# Design review: a nanobody against a Prevotella DUF3244 protein

The starting design is a 115-residue nanobody directed at the DUF3244 domain-containing protein of Prevotella sp. P3-122. All structures and binding outcomes here come from computation, and none has been measured.

Target sequence: MDIYLHFDRTFTELGGVVRTPPAPISVTQSDHVFTFAEYLAGETIEVVSDDTIVYTSIIGEDGTVVVPDDLTGDFTLVLYVGDKMYSAEVEL

Starting design: QVQLQESGGGLVQAGGSLRLSCAASGSISSFYITTWYRQAPGKQREWVATMFVNGGLNYASSVEGRFTLSRDNAKNTVYLQMNSLKPEDTAVYYCNLHVALREYWGQGTQVTVSS

In silico complex, binder last:
Amino acid sequence: MDIYLHFDRTFTELGGVVRTPPAPISVTQSDHVFTFAEYLAGETIEVVSDDTIVYTSIIGEDGTVVVPDDLTGDFTLVLYVGDKMYSAEVEL
Amino acid sequence: QVQLQESGGGLVQAGGSLRLSCAASGSISSFYITTWYRQAPGKQREWVATMFVNGGLNYASSVEGRFTLSRDNAKNTVYLQMNSLKPEDTAVYYCNLHVALREYWGQGTQVTVSS
Repeated sequence: MDIYLHFDRTFTELGGVVRTPPAPISVTQSDHVFTFAEYLAGETIEVVSDDTIVYTSIIGEDGTVVVPDDLTGDFTLVLYVGDKMYSAEVEL
Repeated sequence: QVQLQESGGGLVQAGGSLRLSCAASGSISSFYITTWYRQAPGKQREWVATMFVNGGLNYASSVEGRFTLSRDNAKNTVYLQMNSLKPEDTAVYYCNLHVALREYWGQGTQVTVSS
């Protein structure tokens, strides 16, 4: 399943907004496996529930992140790229 | 719940140094982003510097080379070392902490640089 991480904010501007936000980042989800484009290897992801980080990882060299199987339900997936944050709602 | 306490501000002569502290307390994740902003009288609040989750550092061009961010994980404290201070650095400095999807602000600390 393809999901799209939408630009949320930048950390080098007050209020976190930009005039022209970057395009969404496409991610493929299969169960608990998220596959990113390989250029995103080494970037940080977070899985968030009720404003609490329940999992964090670095995107693997092959573009993959495997989220623990015991995390089930609705979460926010957060990706940091440079000074920018992207997010999407996901079901695990 | 996260609470922030800035400290280390004060009066200093131009060319001097100060170290600001932003101490975080409460239920804090080890995965947070810290940003310093400043606001001079009659001006808009401006971005100064950011420490990212991965330890990456960005500085505004007006302070790069003079200001340095560092972190003490044991104390949950981020420091802003301000060297070669100029009168135009006079402002209230605010620390901002981003944890998950939440944003927290400190009360601010006054820095006054006399010529």

Residues are numbered sequentially along each chain, without an antibody numbering scheme.

The binder's CDR3 lies across the target's strands. H98 rests against target R9, F11 and M85, A100 against V48, D51 and I53, and L101 against V48 and T76, while R102 forms a salt bridge with target D51. In CDR1, F31 meets target T56, and I33 meets F11 and Y80. In CDR2, T50 hydrogen-bonds to the backbone of target F11, and F52 sits against F11 and D83. Framework residues Y37, R45, W47 and W105 cover the target loop at T12 and L14.

## A to M at position 100

With A to M at position 100, the binder is predicted to bind less tightly. The CDR3 alanine fits against target V48, D51 and I53, whereas methionine yields no reliable pose. The longer side chain may lack room, and the starting design stays.

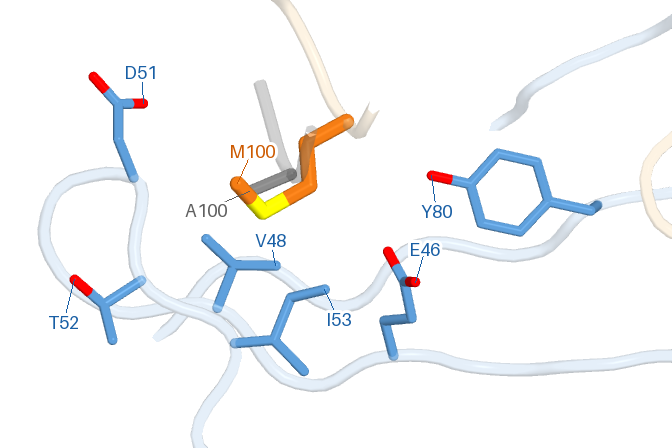
A to M at position 100 near target V48, D51 and I53, with the old side chain gray, the new one orange and target residues blue. Dashes in these pictures mark polar contacts in a single prediction; the discussion ignores those that don't recur across predictions.

## I to V at position 33

Carrying I to V at position 33, the modelled complex appears about as stable as the best design so far. Valine keeps isoleucine's contacts with target F11 and Y80, so the extra carbon seems to add little. Isoleucine stays.

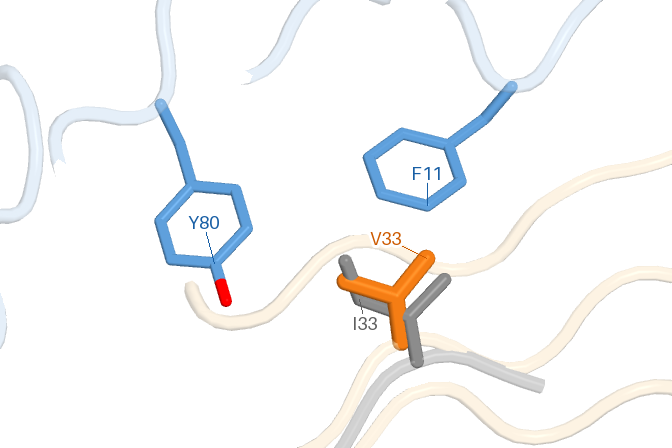
I to V at position 33, beside target F11 and Y80.

## L to Y at position 101 and R to H at position 102

The candidate with L to Y at position 101 and R to H at position 102 is predicted to destabilize binding. It exchanges the leucine on target V48 and T76 for a bulky ring, and the arginine paired with D51 for a mostly neutral side chain. Without a dependable pose, neither can be singled out, and both are dropped.

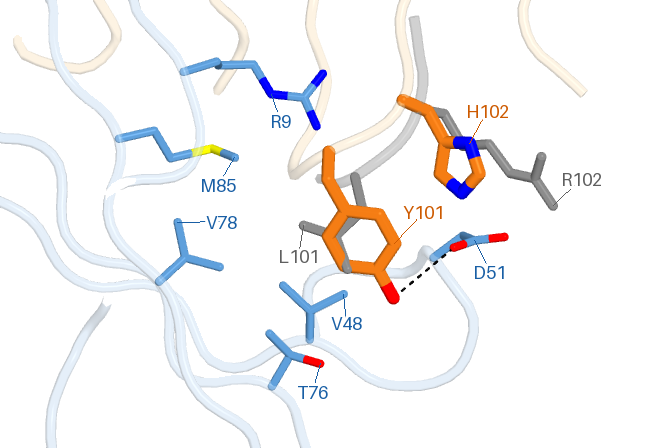
L to Y at position 101 and R to H at position 102, with target V48, D51 and T76.

## H to L at position 98 and L to Y at position 101

Once H to L at position 98 and L to Y at position 101 are in the sequence, predicted affinity is lower. The histidine ring against target R9, F11 and M85 is gone, as is the leucine against V48 and T76, and the pose becomes uncertain. Tyrosine is common to this candidate and the previous one, which makes it suspect without isolating it. Neither replacement is kept.

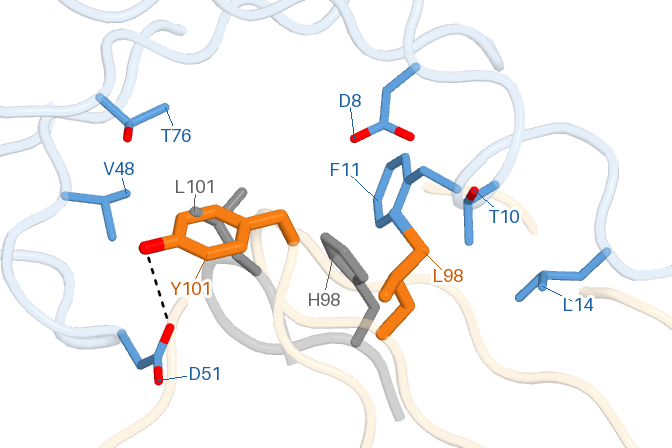
H to L at position 98 and L to Y at position 101, with target F11, V48 and T76.

## L to K at position 101

With L to K at position 101, predicted engagement with the target fades. No trustworthy pose emerges, but the surface leucine covers at target V48 and T76 plausibly offers a charged amine little compensation for losing water. Leucine stays.

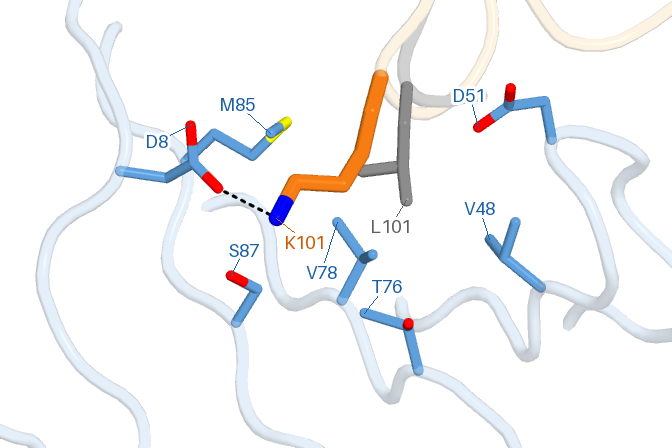
L to K at position 101, near target V48, T76, V78 and M85.

## H to F at position 98 and E to D at position 103

Following H to F at position 98 and E to D at position 103, the binder is predicted to bind far more strongly. Phenylalanine keeps histidine's contacts with target R9, F11 and M85, offering a more hydrophobic ring. Where glutamate only grazes target R9, the shorter aspartate forms a salt bridge. Binder L101 also extends its packing to target V78 and M85, suggesting a better seated CDR3. The credit cannot be divided, and the pair becomes the best design so far.

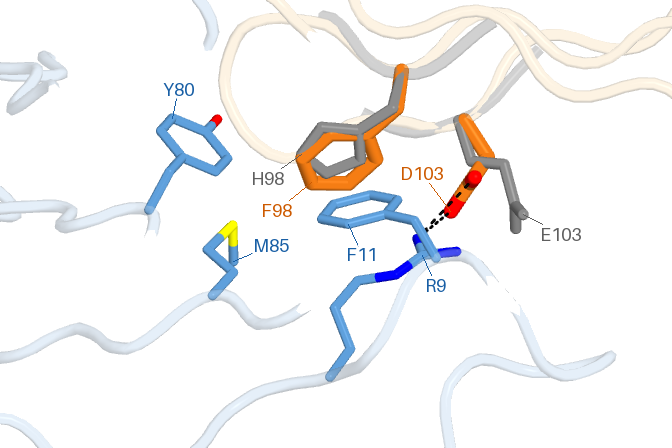
H to F at position 98 and E to D at position 103, with target R9, F11 and M85.

## F to Y at position 31 and T to L at position 34

With F to Y at position 31 and T to L at position 34, the binder is expected to bind about as tightly. Either ring in CDR1 rests on target T56, and neither residue at position 34 holds a lasting target contact. Neither replacement is carried forward.

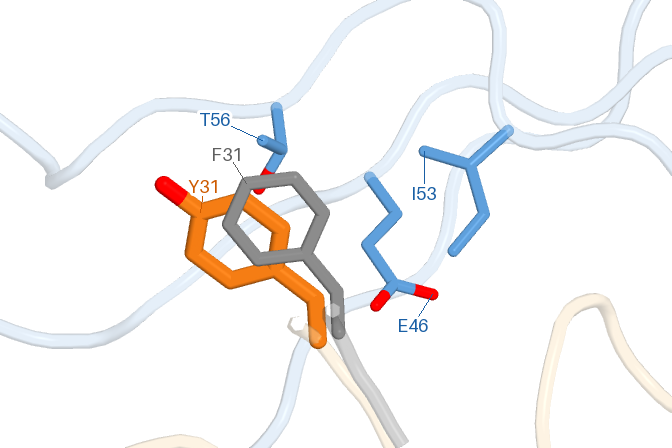
F to Y at position 31, near target E46, I53 and T56.

## S to L at position 29 and D to N at position 103

Carrying S to L at position 29 and D to N at position 103, the modelled complex is far less stable. Leucine in CDR1 turns a glancing contact with target I53 into packing, but asparagine, shaped like aspartate yet uncharged, scarcely reaches target R9. The lost salt bridge is the likelier cause, though leucine may contribute. Both are dropped.

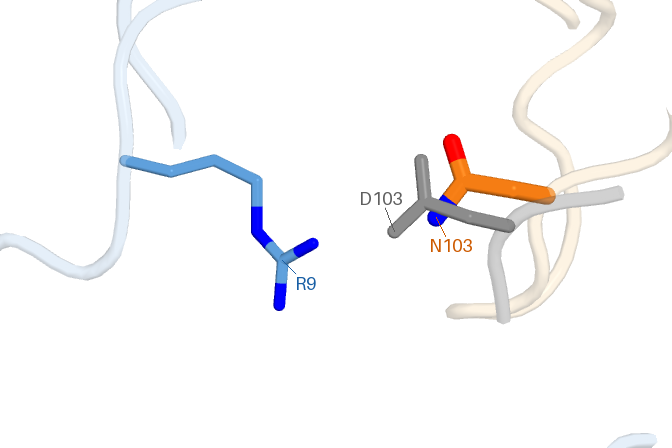
D to N at position 103, beside target R9.

## D to Y at position 103

Replacing D with Y at position 103 is predicted to be strongly destabilizing for binding. Tyrosine lies against target R9 and hydrogen-bonds to it, but these contacts appear a poor substitute for charge pairing. Aspartate stays.

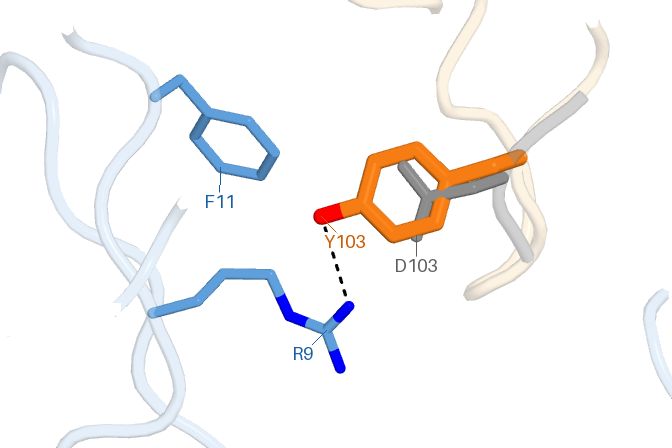
D to Y at position 103, with target R9 and F11.

## L to Q at position 101 and R to I at position 102

Once L to Q at position 101 and R to I at position 102 are in place, computed affinity is far lower. Polar glutamine retains target M85 but loses V48, T76 and V78. Isoleucine touches target D51 without a salt bridge. Binder A100 gains packing on target I53, apparently too little to compensate. Either loss could matter, and the pair is set aside.

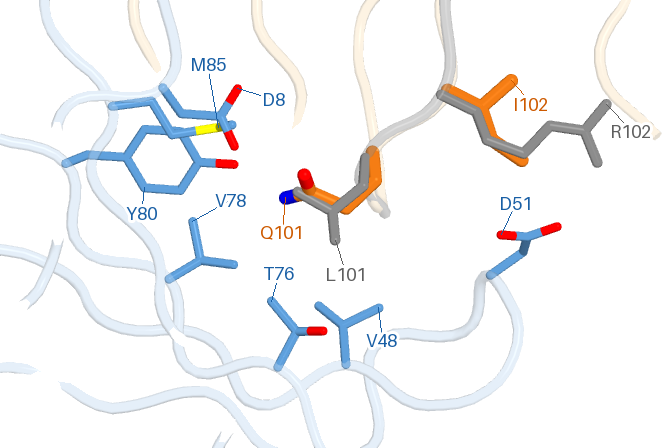
L to Q at position 101 and R to I at position 102, with target V48, D51, T76, V78 and M85.

## D to A at position 103

With D to A at position 103, modelled engagement weakens. Alanine makes no steady target contact, although binder T50 gains packing on target F11. Since this replacement removes the carboxylate without adding bulk, it supports a real contribution from the salt bridge to target R9. Aspartate stays.

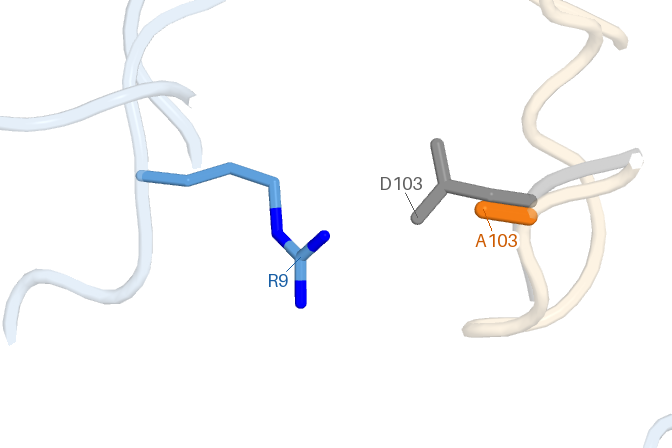
D to A at position 103, beside target R9.

## I to M at position 33

Following I to M at position 33, the binder is predicted to bind more weakly. Methionine still meets target F11 and Y80, but binder F52 loses its contact with target F11, and binder N58 its contact with T12. A longer, unbranched chain may unsettle neighboring CDR2, so isoleucine stays.

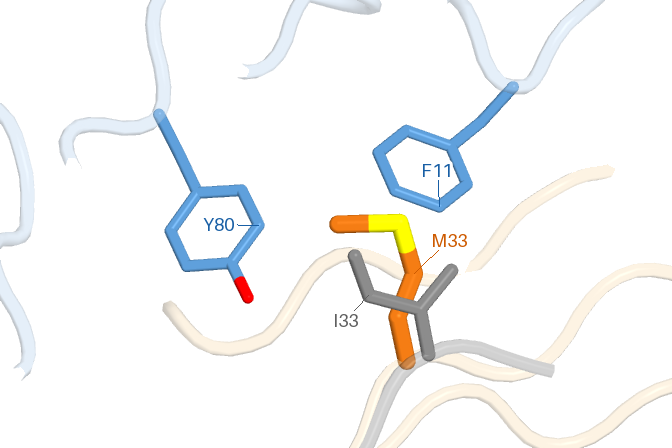
I to M at position 33, beside target F11 and Y80.

## N to H at position 58 and F to Y at position 98

With N to H at position 58 and F to Y at position 98, the modelled binder holds the target far less tightly. Histidine in CDR2 still meets target T12, and tyrosine still meets R9, F11 and M85, so the contacts do not explain the drop. Burying the new hydroxyl could be costly, but that replacement is not isolated. Neither is kept.

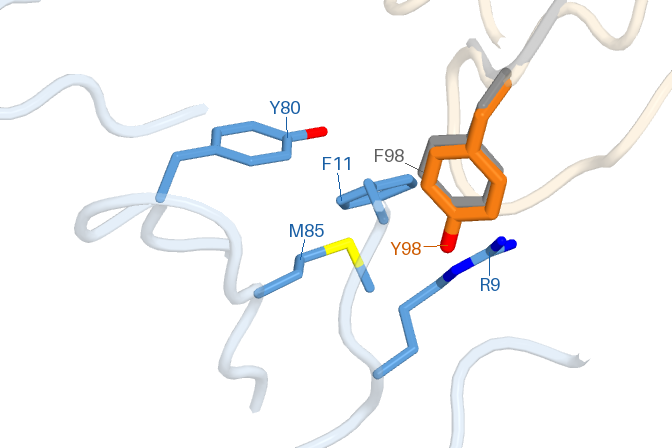
F to Y at position 98, among target R9, F11, Y80 and M85.

## F to L at position 52

Carrying F to L at position 52, the complex is predicted to be more stable. Leucine keeps the contact with target D83 and gives up F11, against which binder T50 now packs. The smaller side chain may let CDR2 settle more comfortably. This becomes the best design so far.

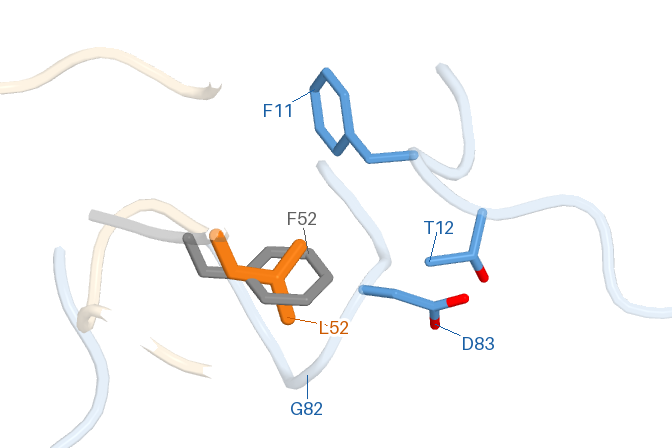
F to L at position 52, with target F11, T12, G82 and D83.

## R to H at position 102 and D to F at position 103

Together, R to H at position 102 and D to F at position 103 are computed to destabilize binding. Histidine touches and hydrogen-bonds to target D51, and phenylalanine lies against target R9, but neither salt bridge survives. Earlier results make the loss of aspartate a plausible cause. Both replacements are dropped.

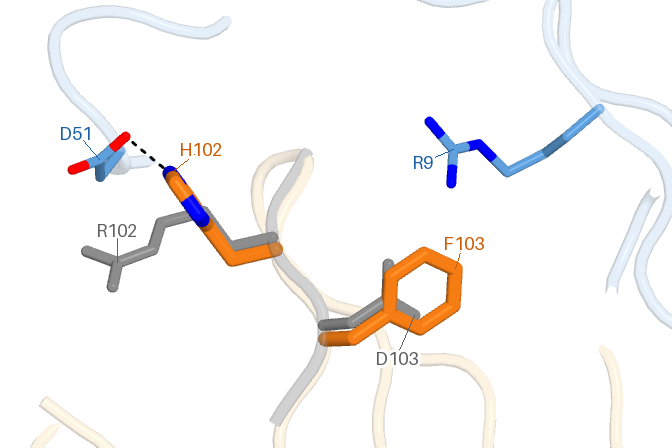
R to H at position 102 and D to F at position 103, with target R9 and D51.

## F to V at position 31

Once F to V at position 31 is in the sequence, predicted affinity is higher. Valine keeps the contact with target T56 and adds E46, while binder A100 gains packing on target I53. A compact side chain may allow a closer approach to these strands than a ring does. This is now the best design so far.

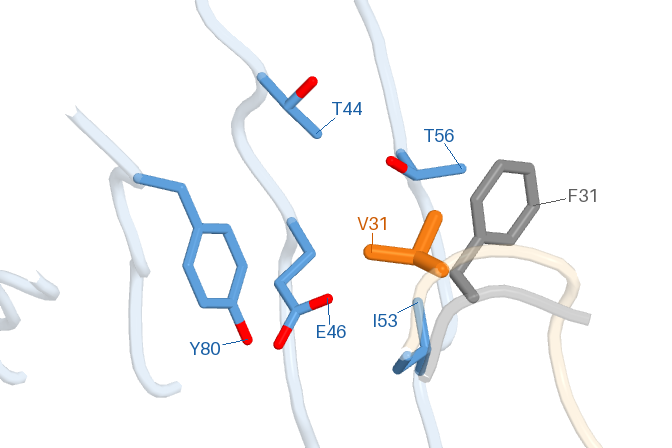
F to V at position 31, near target E46, I53 and T56.

## L to G at position 52

With L to G at position 52, predicted engagement falls off. Glycine loses the packing on target D83, and a new hydrogen bond from binder N54 to target T44 does not appear to repay it. Glycine may also loosen CDR2. Leucine stays.

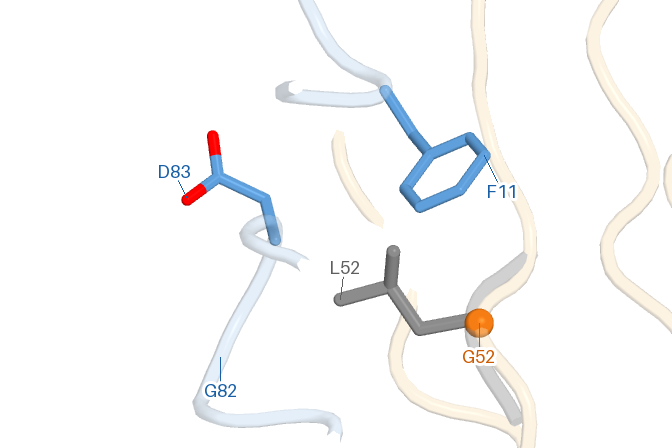
L to G at position 52, near target F11, G82 and D83.

## L to F at position 52 and V to I at position 99

Following L to F at position 52 and V to I at position 99, the binder is expected to bind far more weakly. Phenylalanine reaches target F11 and T12 as well as D83, while isoleucine in CDR3 loses valine's faint contact with target I53. Broader contact again fails to favor the ring, though isoleucine may share in the loss. Neither is kept.

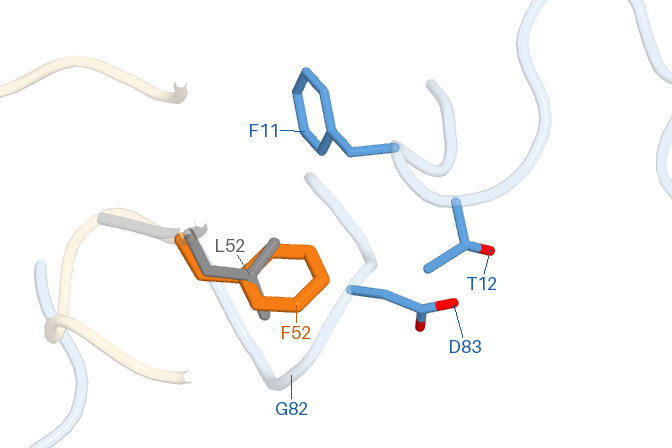
L to F at position 52, with target F11, T12 and D83.

## R to Y at position 102

With R to Y at position 102, the binder is predicted to bind about as tightly. Tyrosine packs against target D51 without arginine's salt bridge. That charge pair therefore seems dispensable, and the earlier losses involving position 102 may owe more to the accompanying replacements. Arginine stays.

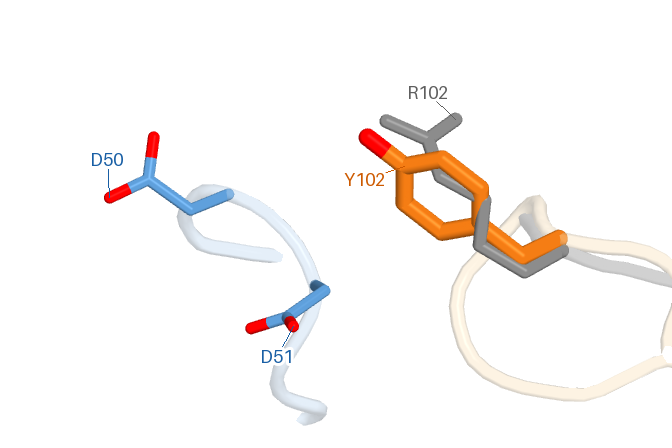
R to Y at position 102, beside target D50 and D51.

## The final design

The best design overall carries F to V at position 31, F to L at position 52, H to F at position 98 and E to D at position 103. It is predicted to bind far better than the starting design, with a confidently modelled interface.

Final design: QVQLQESGGGLVQAGGSLRLSCAASGSISSVYITTWYRQAPGKQREWVATMLVNGGLNYASSVEGRFTLSRDNAKNTVYLQMNSLKPEDTAVYYCNLFVALRDYWGQGTQVTVSS

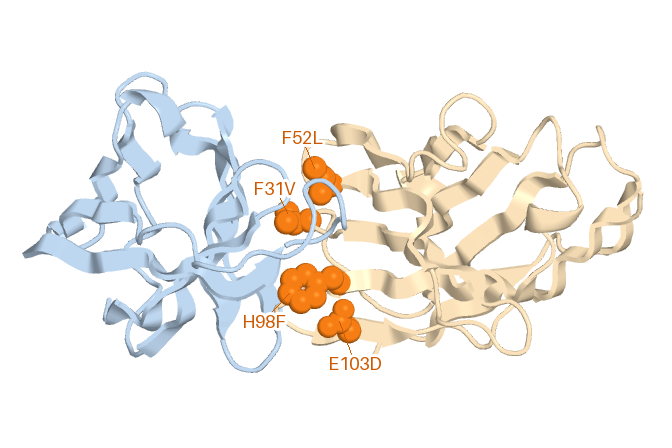
The whole final complex, with the target pale blue, the binder pale orange and side chains that differ from the start as orange spheres.

## What this target wants

The predictions favor a CDR3 that combines hydrophobic packing with a well-placed negative charge. Aspartate at binder position 103 pairs with target R9, and every candidate that removes it fares worse. Phenylalanine at position 98 covers target R9, F11 and M85, though its benefit is never separated from aspartate's. Leucine at position 101 suits target V48, T76, V78 and M85, and small alanine at position 100 suits the stretch from D51 to I53. Position 102, beside target D51, accepts arginine or tyrosine.

In the other loops, the predictions favor modest aliphatic side chains: valine at position 31 against target E46 and T56, isoleucine or valine at position 33 against F11 and Y80, and leucine at position 52 against D83. Binder W47 and T50 hold the target loop from F11 to L14, but remain untested.

The predictions argue against methionine at positions 33 and 100, lysine at position 101, and phenylalanine or glycine at position 52. Tyrosine at positions 98 and 101 and glutamine at position 101 are also doubtful, although each appears only in paired replacements.